User: How does this starting nanobody sit on its target, the large ribosomal subunit protein uL23 from Bacilli?

Target: MDARDIIKRPVVTEESTSILDDKKYTFEVDTRATKTQVKYAIEEIFDVKVAKVNVMNYKGKLKRMGRYAGYTNKRRKAIVTVTADSKEIQFFEV

Starting nanobody: EVQLVESGGGLVQPGGSLRLSCVGSGRNYDFATMGWYRQAPGQEPEFLARINWFGRTLYADSVKGRFTISRDLAKSTVYLQMDYLKPEDTAVYYCNARLPKRGEEAWGQGTQVTVSS

Folding the sequences together gives this model.
């Protein structure tokens, strides 16, 4: 699985920013991504060692289209904790 | 591994506009921080603009307000829109990619921009 298919974008909120000092980084990931896929993708992209991955699913909004109804905007987020001896991932650097 | 190709340079009159393109390819290109630099003969290279993989930008003071960097990941292309061009903007313009992995950097071949009446 290609890393670009797994890791979509960083999530930058007040909450996600507050945990950066703990080497915890939040990403939006593919809705089918496993913790292991996220771990290896992050390690490949950023050249770090991942200690832990926590994942969260978001259902989105219920929407009706004629006789059909379904959820839209499903999202999956991962909080990635890197090891203490890993370099920091620099989201805000340009 | 990453390869970059610039295009869009040429001759333009003072006050004119030009859009440079940089097409990229290679492993992890989508996560690169992309940038534009220029170099006039006998001068040091000058940073102009950078855009990271989620769209945050940085501009040199010398071009702020006149140049705009943008990125289209679907086309693997980074653009530099240059407005109100001056003769002092005459240089070879280079595209650069910096991957998050330490030490991985790529440069394009350069495209000549000449601003003259």
């Amino acid at each position: 699985m290609d890393a670009r298919d797994i890791i979509k974008r960083p999530v930058v909120t007040e909450e996600s920013t507050s945990i950066l000092d703990d080497k915890k980084y939040t990403f939006e990931v593919d809705t089918r991504a496993t913790k292991t896929q996220v771990k290896y993708a992050i390690e490949e992209i950023f050249d770090v060692k991942v200690a832990k991955v926590n994942v969260m699913n978001y259902k989105g909004k219920l929407k009706r289209m004629g006789r059909y109804a379904g959820y839209t905007n499903k999202r999956r987020k991962a909080i990635v904790t890197v090891t203490a001896d890993s370099k920091e991932i620099q989201f805000f650097e340009v | 591994e990453v390869q970059l190709v610039e295009s869009g340079g040429g001759l333009v009159q003072p006050g004119g506009s030009l859009r440079l393109s940089c097409v990229g390819s290679g492993r992890n290109y989508d996560f690169a921080t992309m940038g534009w630099y220029r170099q006039a003969p006998g001068q040091e290279p000058e940073f102009l603009a950078r855009i990271n993989w989620f769209g945050r930008t940085l501009y040199a003071d010398s071009v702020k307000g006149r140049f705009t960097i943008s990125r289209d990941l679907a086309k693997s292309t980074v653009y530099l829109q240059m407005d109100y061009l001056k003769p002092e903007d005459t240089a070879v313009y280079y595209c650069n990619a910096r991957l998050p992995k330490r030490g991985e950097e790529a440069w394009g071949q350069g495209t000549q921009v000449t601003v003259s009446s």

Model: All structures and binding outcomes here are computed, not measured. Numbering runs sequentially along each chain, and residues belong to the nanobody unless marked as the target's.

In CDR1, Arg27 and Asp30 form salt bridges with target Glu44 and Arg4 respectively, while Phe31 lies against target Ala3, Arg4 and Ile45. In CDR2, Trp53 and Phe54 cover target Pro10, and Arg50, Asn52 and Arg56 hydrogen-bond to the backbone of the target's tail, Phe92 to Val94. CDR3 rests Pro100 on the target's helical Ile45 and Phe46. This is the first working design, and each mutant is compared with the working design of the moment.

User: What does Phe54Leu do?

Model: The mutant is predicted to bind more weakly. Phe54 contacts target Pro10 and Phe91, and with leucine no reliable pose emerges. The smaller side chain may fill this hydrophobic patch less well in these surroundings.

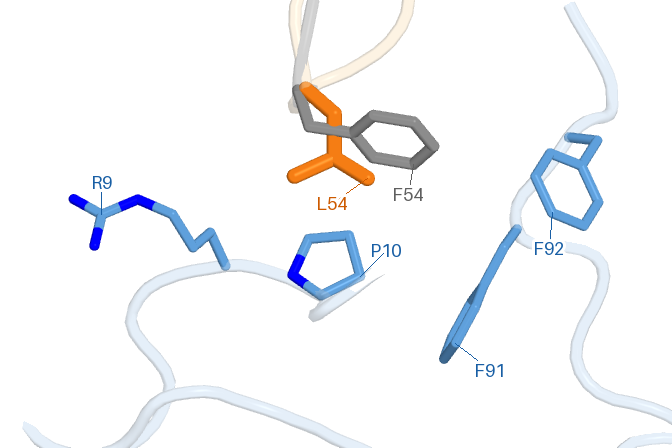
Phe54Leu overlaid on the earlier pose near target Pro10 and Phe91, with the old side chain gray, the new one orange and target residues blue. Dashes in these pictures mark polar contacts in a single prediction; the text goes by what most predictions agree on, which may be fewer bonds.

User: What about Phe31Tyr, Trp53Phe, Phe54Asp and Arg56Met together?

Model: The modelled interaction gets much weaker, and the nanobody's placement is uncertain. Aspartate would bring charge to target Pro10 and Phe91, and methionine cannot make arginine's side-chain hydrogen bonds. Either could hurt, but neither is isolated here.

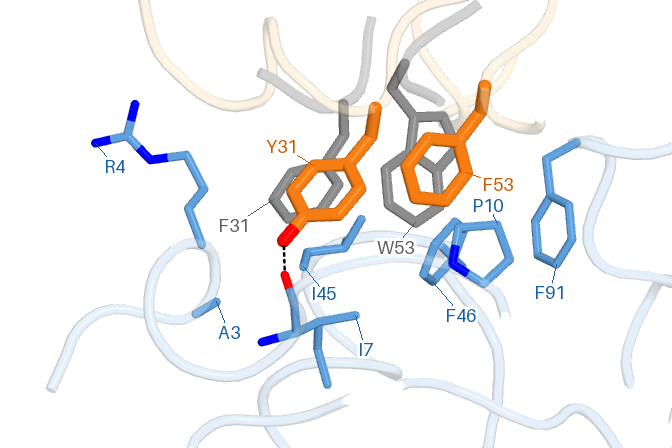
Trp53Phe and Phe31Tyr with target Ala3, Pro10, Ile45 and Phe46.

User: And Leu58Phe?

Model: By the model, it is less likely to bind. Leu58 touches target Val94, the last residue of the chain. A rigid ring may fit poorly there, though there is no dependable pose to check.

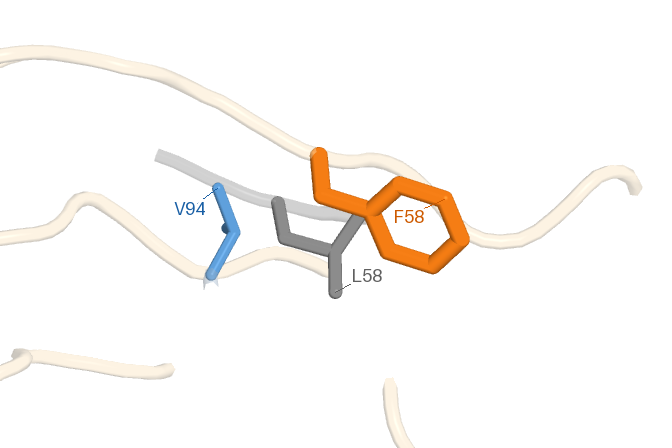
Leu58Phe beside target Val94.

User: How do Asn28Ser, Trp53Phe, Arg56Asp and Lys101Arg fare?

Model: Predicted binding is weaker, with no settled pose. Asn28 only grazes target Glu44, but Trp53 contacts target Arg9 and Pro10, and Arg56 and Lys101 both hydrogen-bond to target backbone. Aspartate near the target's acidic tail is one plausible cost.

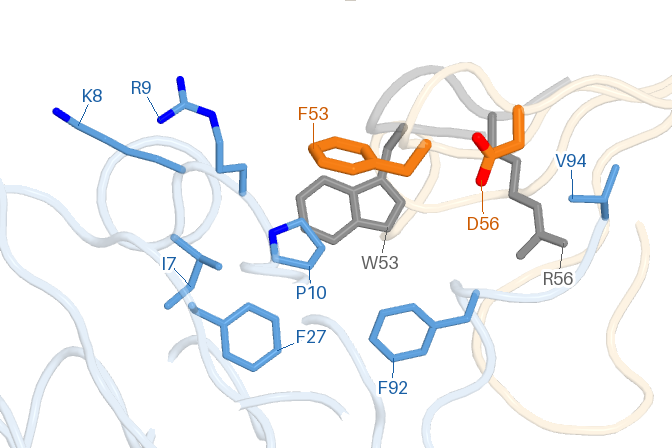
Trp53Phe and Arg56Asp with target Arg9, Pro10, Phe92 and Val94.

User: What happens with Gly26Ser, Phe54Ile and Pro100Leu?

Model: This mutant is far less likely to bind, by the model, and cannot be placed reliably. Gly26 has no lasting contact, so suspicion falls on the others: Phe54 covers target Pro10 and Phe91, and Pro100 fits against target Ile45 and Phe46.

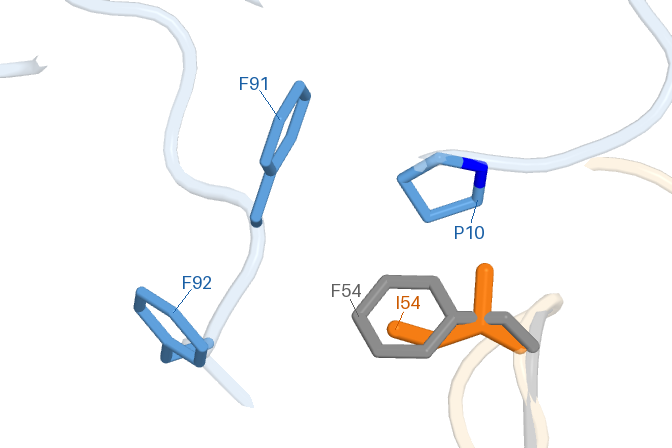
Phe54Ile overlaid on the earlier pose near target Pro10, Phe91 and Phe92.

User: And Arg56Ile?

Model: It is predicted to bind more weakly. Isoleucine touches target Phe92 and Val94 but loses arginine's hydrogen bond to the backbone there. The pose shifts: Phe31 moves toward target Arg9 and Pro10, and the CDR1 salt bridges break. The new packing apparently does not repay these losses.

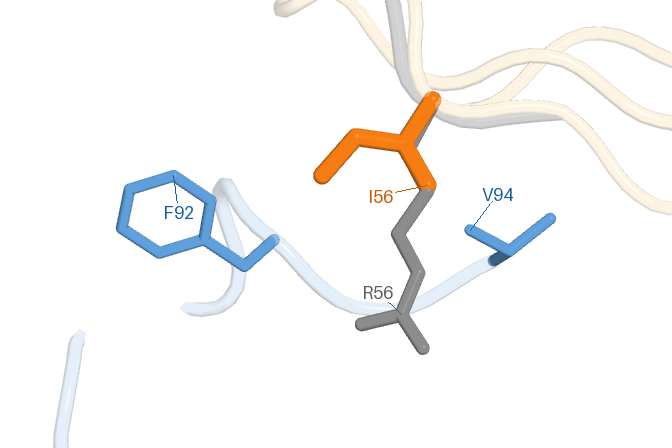
Arg56Ile by target Phe92 and Val94, with the old binder overlaid on the new pose.

User: What about Asn28Tyr, Thr33Ile, Phe54Leu and Arg56Ile?

Model: The modelled interaction gets stronger, and all four mutations enter the working design. Tyr28 reaches target Ala3, Glu44 and Ile45, hydrogen-bonding to the glutamate. Ile33 adds target Glu93 to threonine's contact with target Val94. Leu54 extends its patch to target Val12 and Phe92, and Ile56 lies along the tail. Trp53 trades target Arg9 for Phe46, while Asp30 loses its salt bridge and Phe31 its contact with target Arg4.

Phe54Leu and Arg56Ile each weaken predicted binding alone, so the mutations at 28 and 33 probably outweigh them or change how they fit.

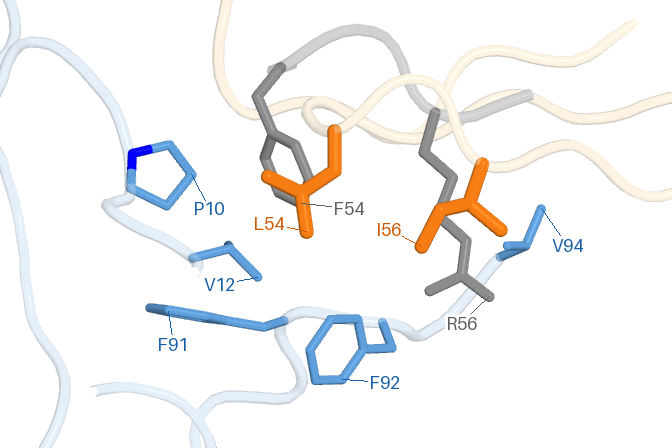
Phe54Leu and Arg56Ile with target Pro10, Val12, Phe91, Phe92 and Val94.

User: How about Tyr28Glu, Phe31Lys, Ile33Ser and Pro100Glu?

Model: Binding is predicted to be much weaker, and no trustworthy pose appears. Tyr28, Phe31 and Pro100 all touch target Ile45, so these mutations would surround a hydrophobic residue with charges that are costly to bury. Serine also offers the target's tail less surface.

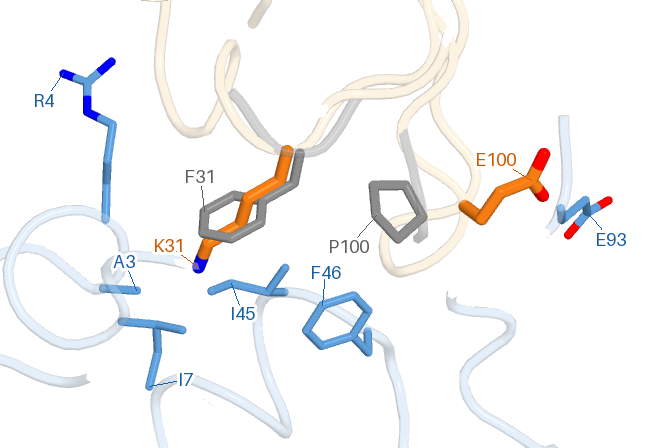
Pro100Glu and Phe31Lys overlaid on the earlier pose near target Ile7, Ile45 and Phe46.

User: What does Arg50Phe do?

Model: It makes the nanobody far less likely to bind, by the model, and leaves its position unresolved. Arg50 lies against target Val94 and hydrogen-bonds to its backbone. Phenylalanine cannot donate that bond, and the lost positive charge may also suit the target's chain end.

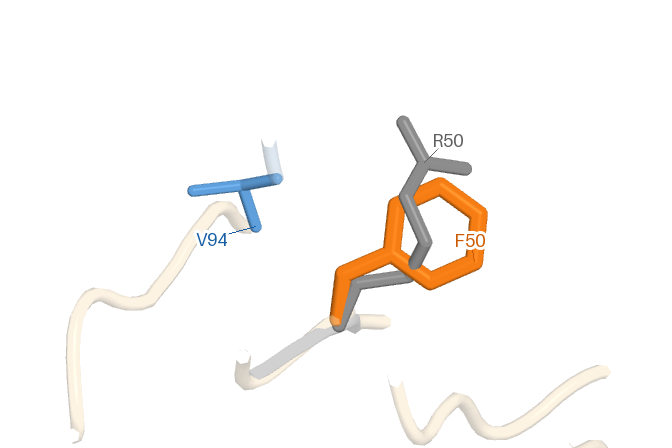
Arg50Phe overlaid on the earlier pose beside target Val94.

User: And Arg27Thr, Tyr28Val and Ile56Met?

Model: The modelled interaction weakens. Thr27 touches target Arg4 but gives up salt bridges to target Asp2 and Glu44. Val28 only brushes target Ile45, lacking tyrosine's reach and hydrogen bond, and Met56 loses target Val94. A new bond from Trp53 to the backbone of target Phe91 apparently cannot compensate.

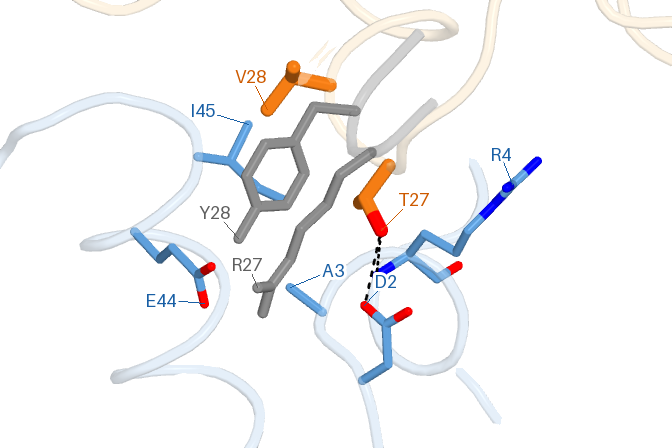
Arg27Thr and Tyr28Val with target Asp2, Arg4, Glu44 and Ile45.

User: What comes of Tyr28Trp, Asp30Val, Ile33His and Ile56Ser?

Model: The mutant is predicted to bind much more weakly, without a clear pose. Asp30 has little contact to lose. Likelier causes are polar replacements for both isoleucines on target Val94, or losing the Tyr28 hydrogen bond to target Glu44.

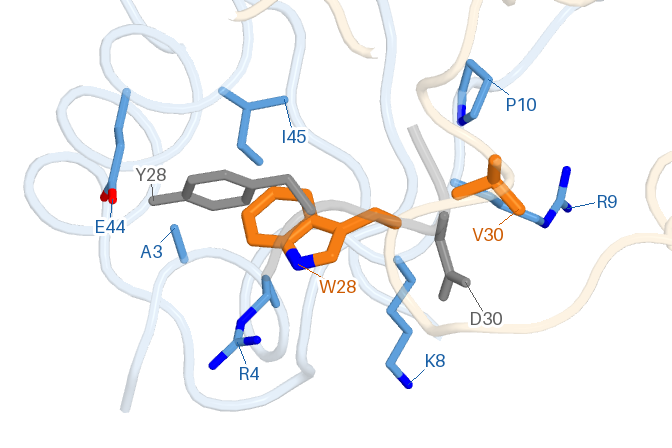
Tyr28Trp and Asp30Val with target Ala3, Arg4, Glu44 and Ile45.

User: What about Asp30Asn, Ile51Val and Lys101Val?

Model: Predicted binding is about the same, so the working design stays. Faint contacts with target Arg4 and Val94 vanish, as does the Lys101 contact with target Asp47, while Asn52 gains a hydrogen bond to the backbone of target Phe92. The replaced side chains seem to contribute little.

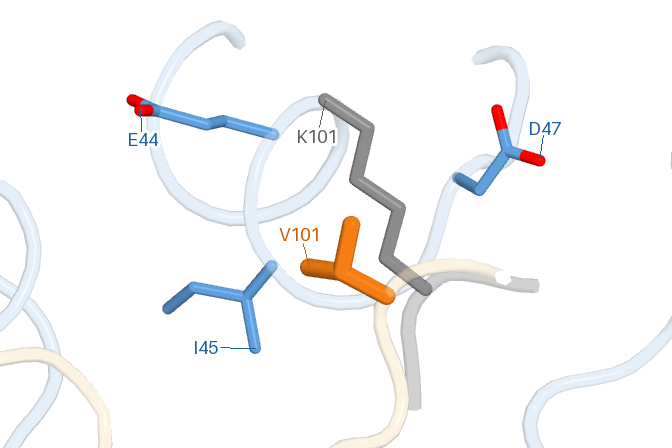
Lys101Val near target Glu44, Ile45 and Asp47.

User: And Tyr28Glu, Ile33Val and Leu58Arg?

Model: By the model, this mutant is less likely to bind. Glu28 forms a salt bridge with target Arg4 but loses tyrosine's packing and hydrogen bond. Val33 no longer reaches target Glu93, while Arg58 still touches target Val94. The new charge pair may be worth less than the lost packing.

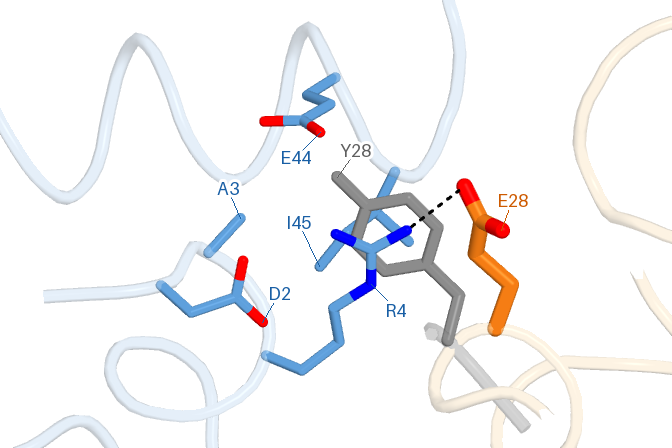
Tyr28Glu with target Ala3, Arg4, Glu44 and Ile45.

User: How does Ile33Phe fare?

Model: The modelled interaction gets much weaker. Phenylalanine touches target Glu93 and Val94 just as isoleucine does, so the contacts do not explain the drop. The ring may be too bulky.

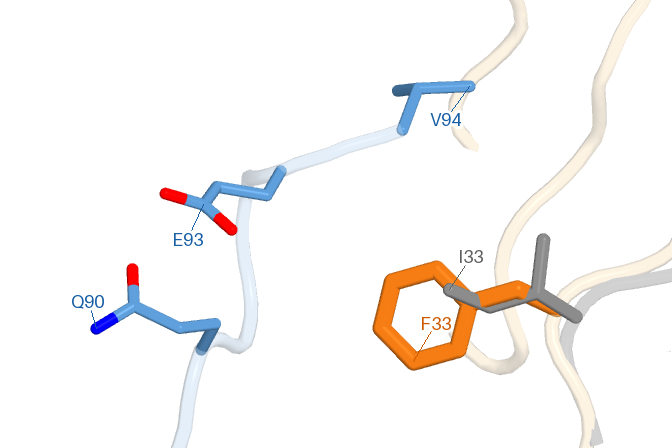
Ile33Phe with target Gln90, Glu93 and Val94.

User: What about Trp53Phe, Leu54Phe, Ile56Arg and Leu58Lys?

Model: Weaker binding is predicted. Phe53 swaps target Phe91 for Arg9, and Phe54 swaps target Val12 and Phe92 for target Phe27 and Ile89. Arg56 leaves target Val94, which Lys58 still touches. The salt bridge with target Glu44 passes from Arg27 to Lys101. No single cause stands out.

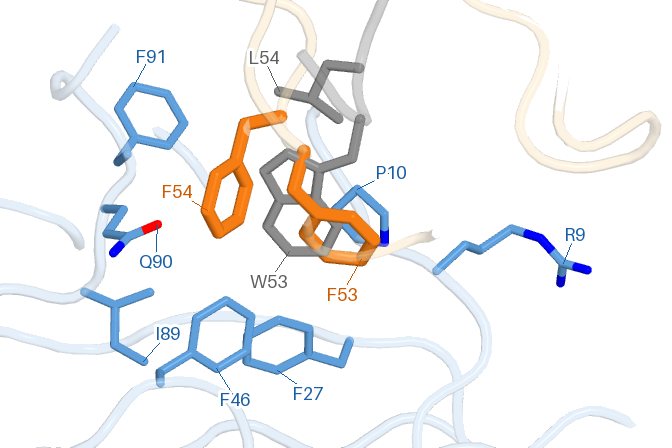
Leu54Phe and Trp53Phe with target Pro10, Phe27, Phe46 and Phe91.

User: And Trp53Met?

Model: This mutant is predicted to bind more tightly and becomes the working design. Methionine keeps tryptophan's contacts with target Pro10, Phe46 and Phe91 and drops target Phe27. No added contact explains the gain, but a flexible chain may settle more easily among these rings.

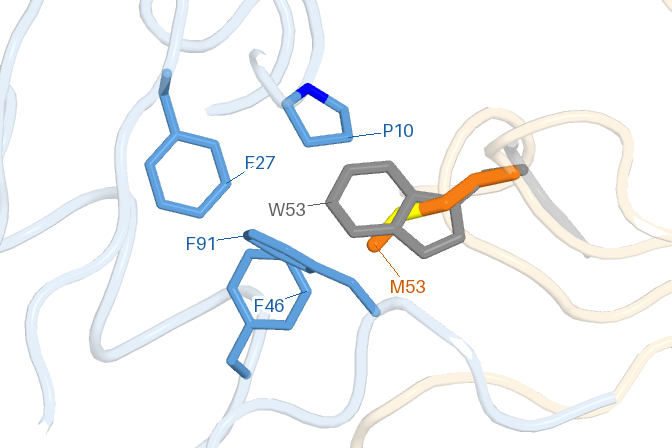
Trp53Met with target Pro10, Phe27, Phe46 and Phe91.

User: What do Arg27Tyr, Tyr29Phe and Arg102Pro do?

Model: The modelled interaction gets much stronger, and all three are carried forward. Pro102 rests against target Lys87, which arginine only skims, perhaps relieving charge repulsion and stiffening CDR3. Tyr27 gives up the salt bridges to target Asp2 and Glu44, and neither it nor Phe29 holds a contact. Elsewhere, Tyr28 gains target Arg4 and Asn52 gains target Val94. The credit cannot be divided among the mutations.

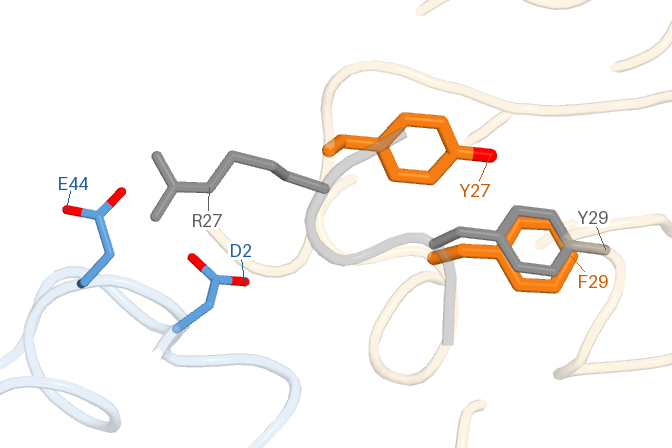
Arg27Tyr and Tyr29Phe with target Asp2 and Glu44.

User: Which design is best overall?

Model: The one carrying Arg27Tyr, Asn28Tyr, Tyr29Phe, Thr33Ile, Trp53Met, Phe54Leu, Arg56Ile and Arg102Pro. It is predicted to bind far more tightly than the start, with a confidently modelled interface.

Final nanobody: EVQLVESGGGLVQPGGSLRLSCVGSGYYFDFAIMGWYRQAPGQEPEFLARINMLGITLYADSVKGRFTISRDLAKSTVYLQMDYLKPEDTAVYYCNARLPKPGEEAWGQGTQVTVSS

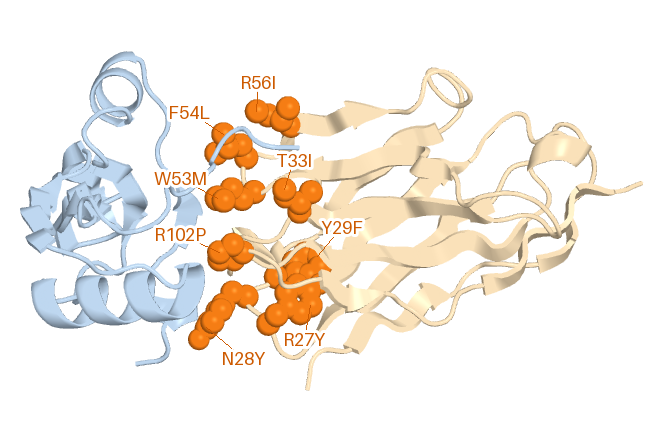
The final complex, with the target pale blue, the nanobody pale orange and side chains that differ from the start as orange spheres.

User: What does this target want from a binder?

Model: The predictions favor well-fitted hydrophobic cover over three areas. Around target Ile45 and Phe46, they favor aromatic Tyr28 and Phe31 and compact Pro100, with the tyrosine also bonding to target Glu44. Around target Pro10 and Phe91, they favor flexible Met53 beside Leu54. Along the target's tail, they favor aliphatic Ile33, Ile56 and Leu58, with Arg50 and Asn52 hydrogen-bonding to the backbone. Leu54 and Ile56 are supported only alongside Tyr28 and Ile33.

They disfavor phenylalanine at 33, 50 or 58 and, judging from combined mutations, charged or small polar residues on the hydrophobic patches. The CDR1 salt bridges appear dispensable, and a neutral residue such as Pro102 may suit target Lys87 better than another positive charge.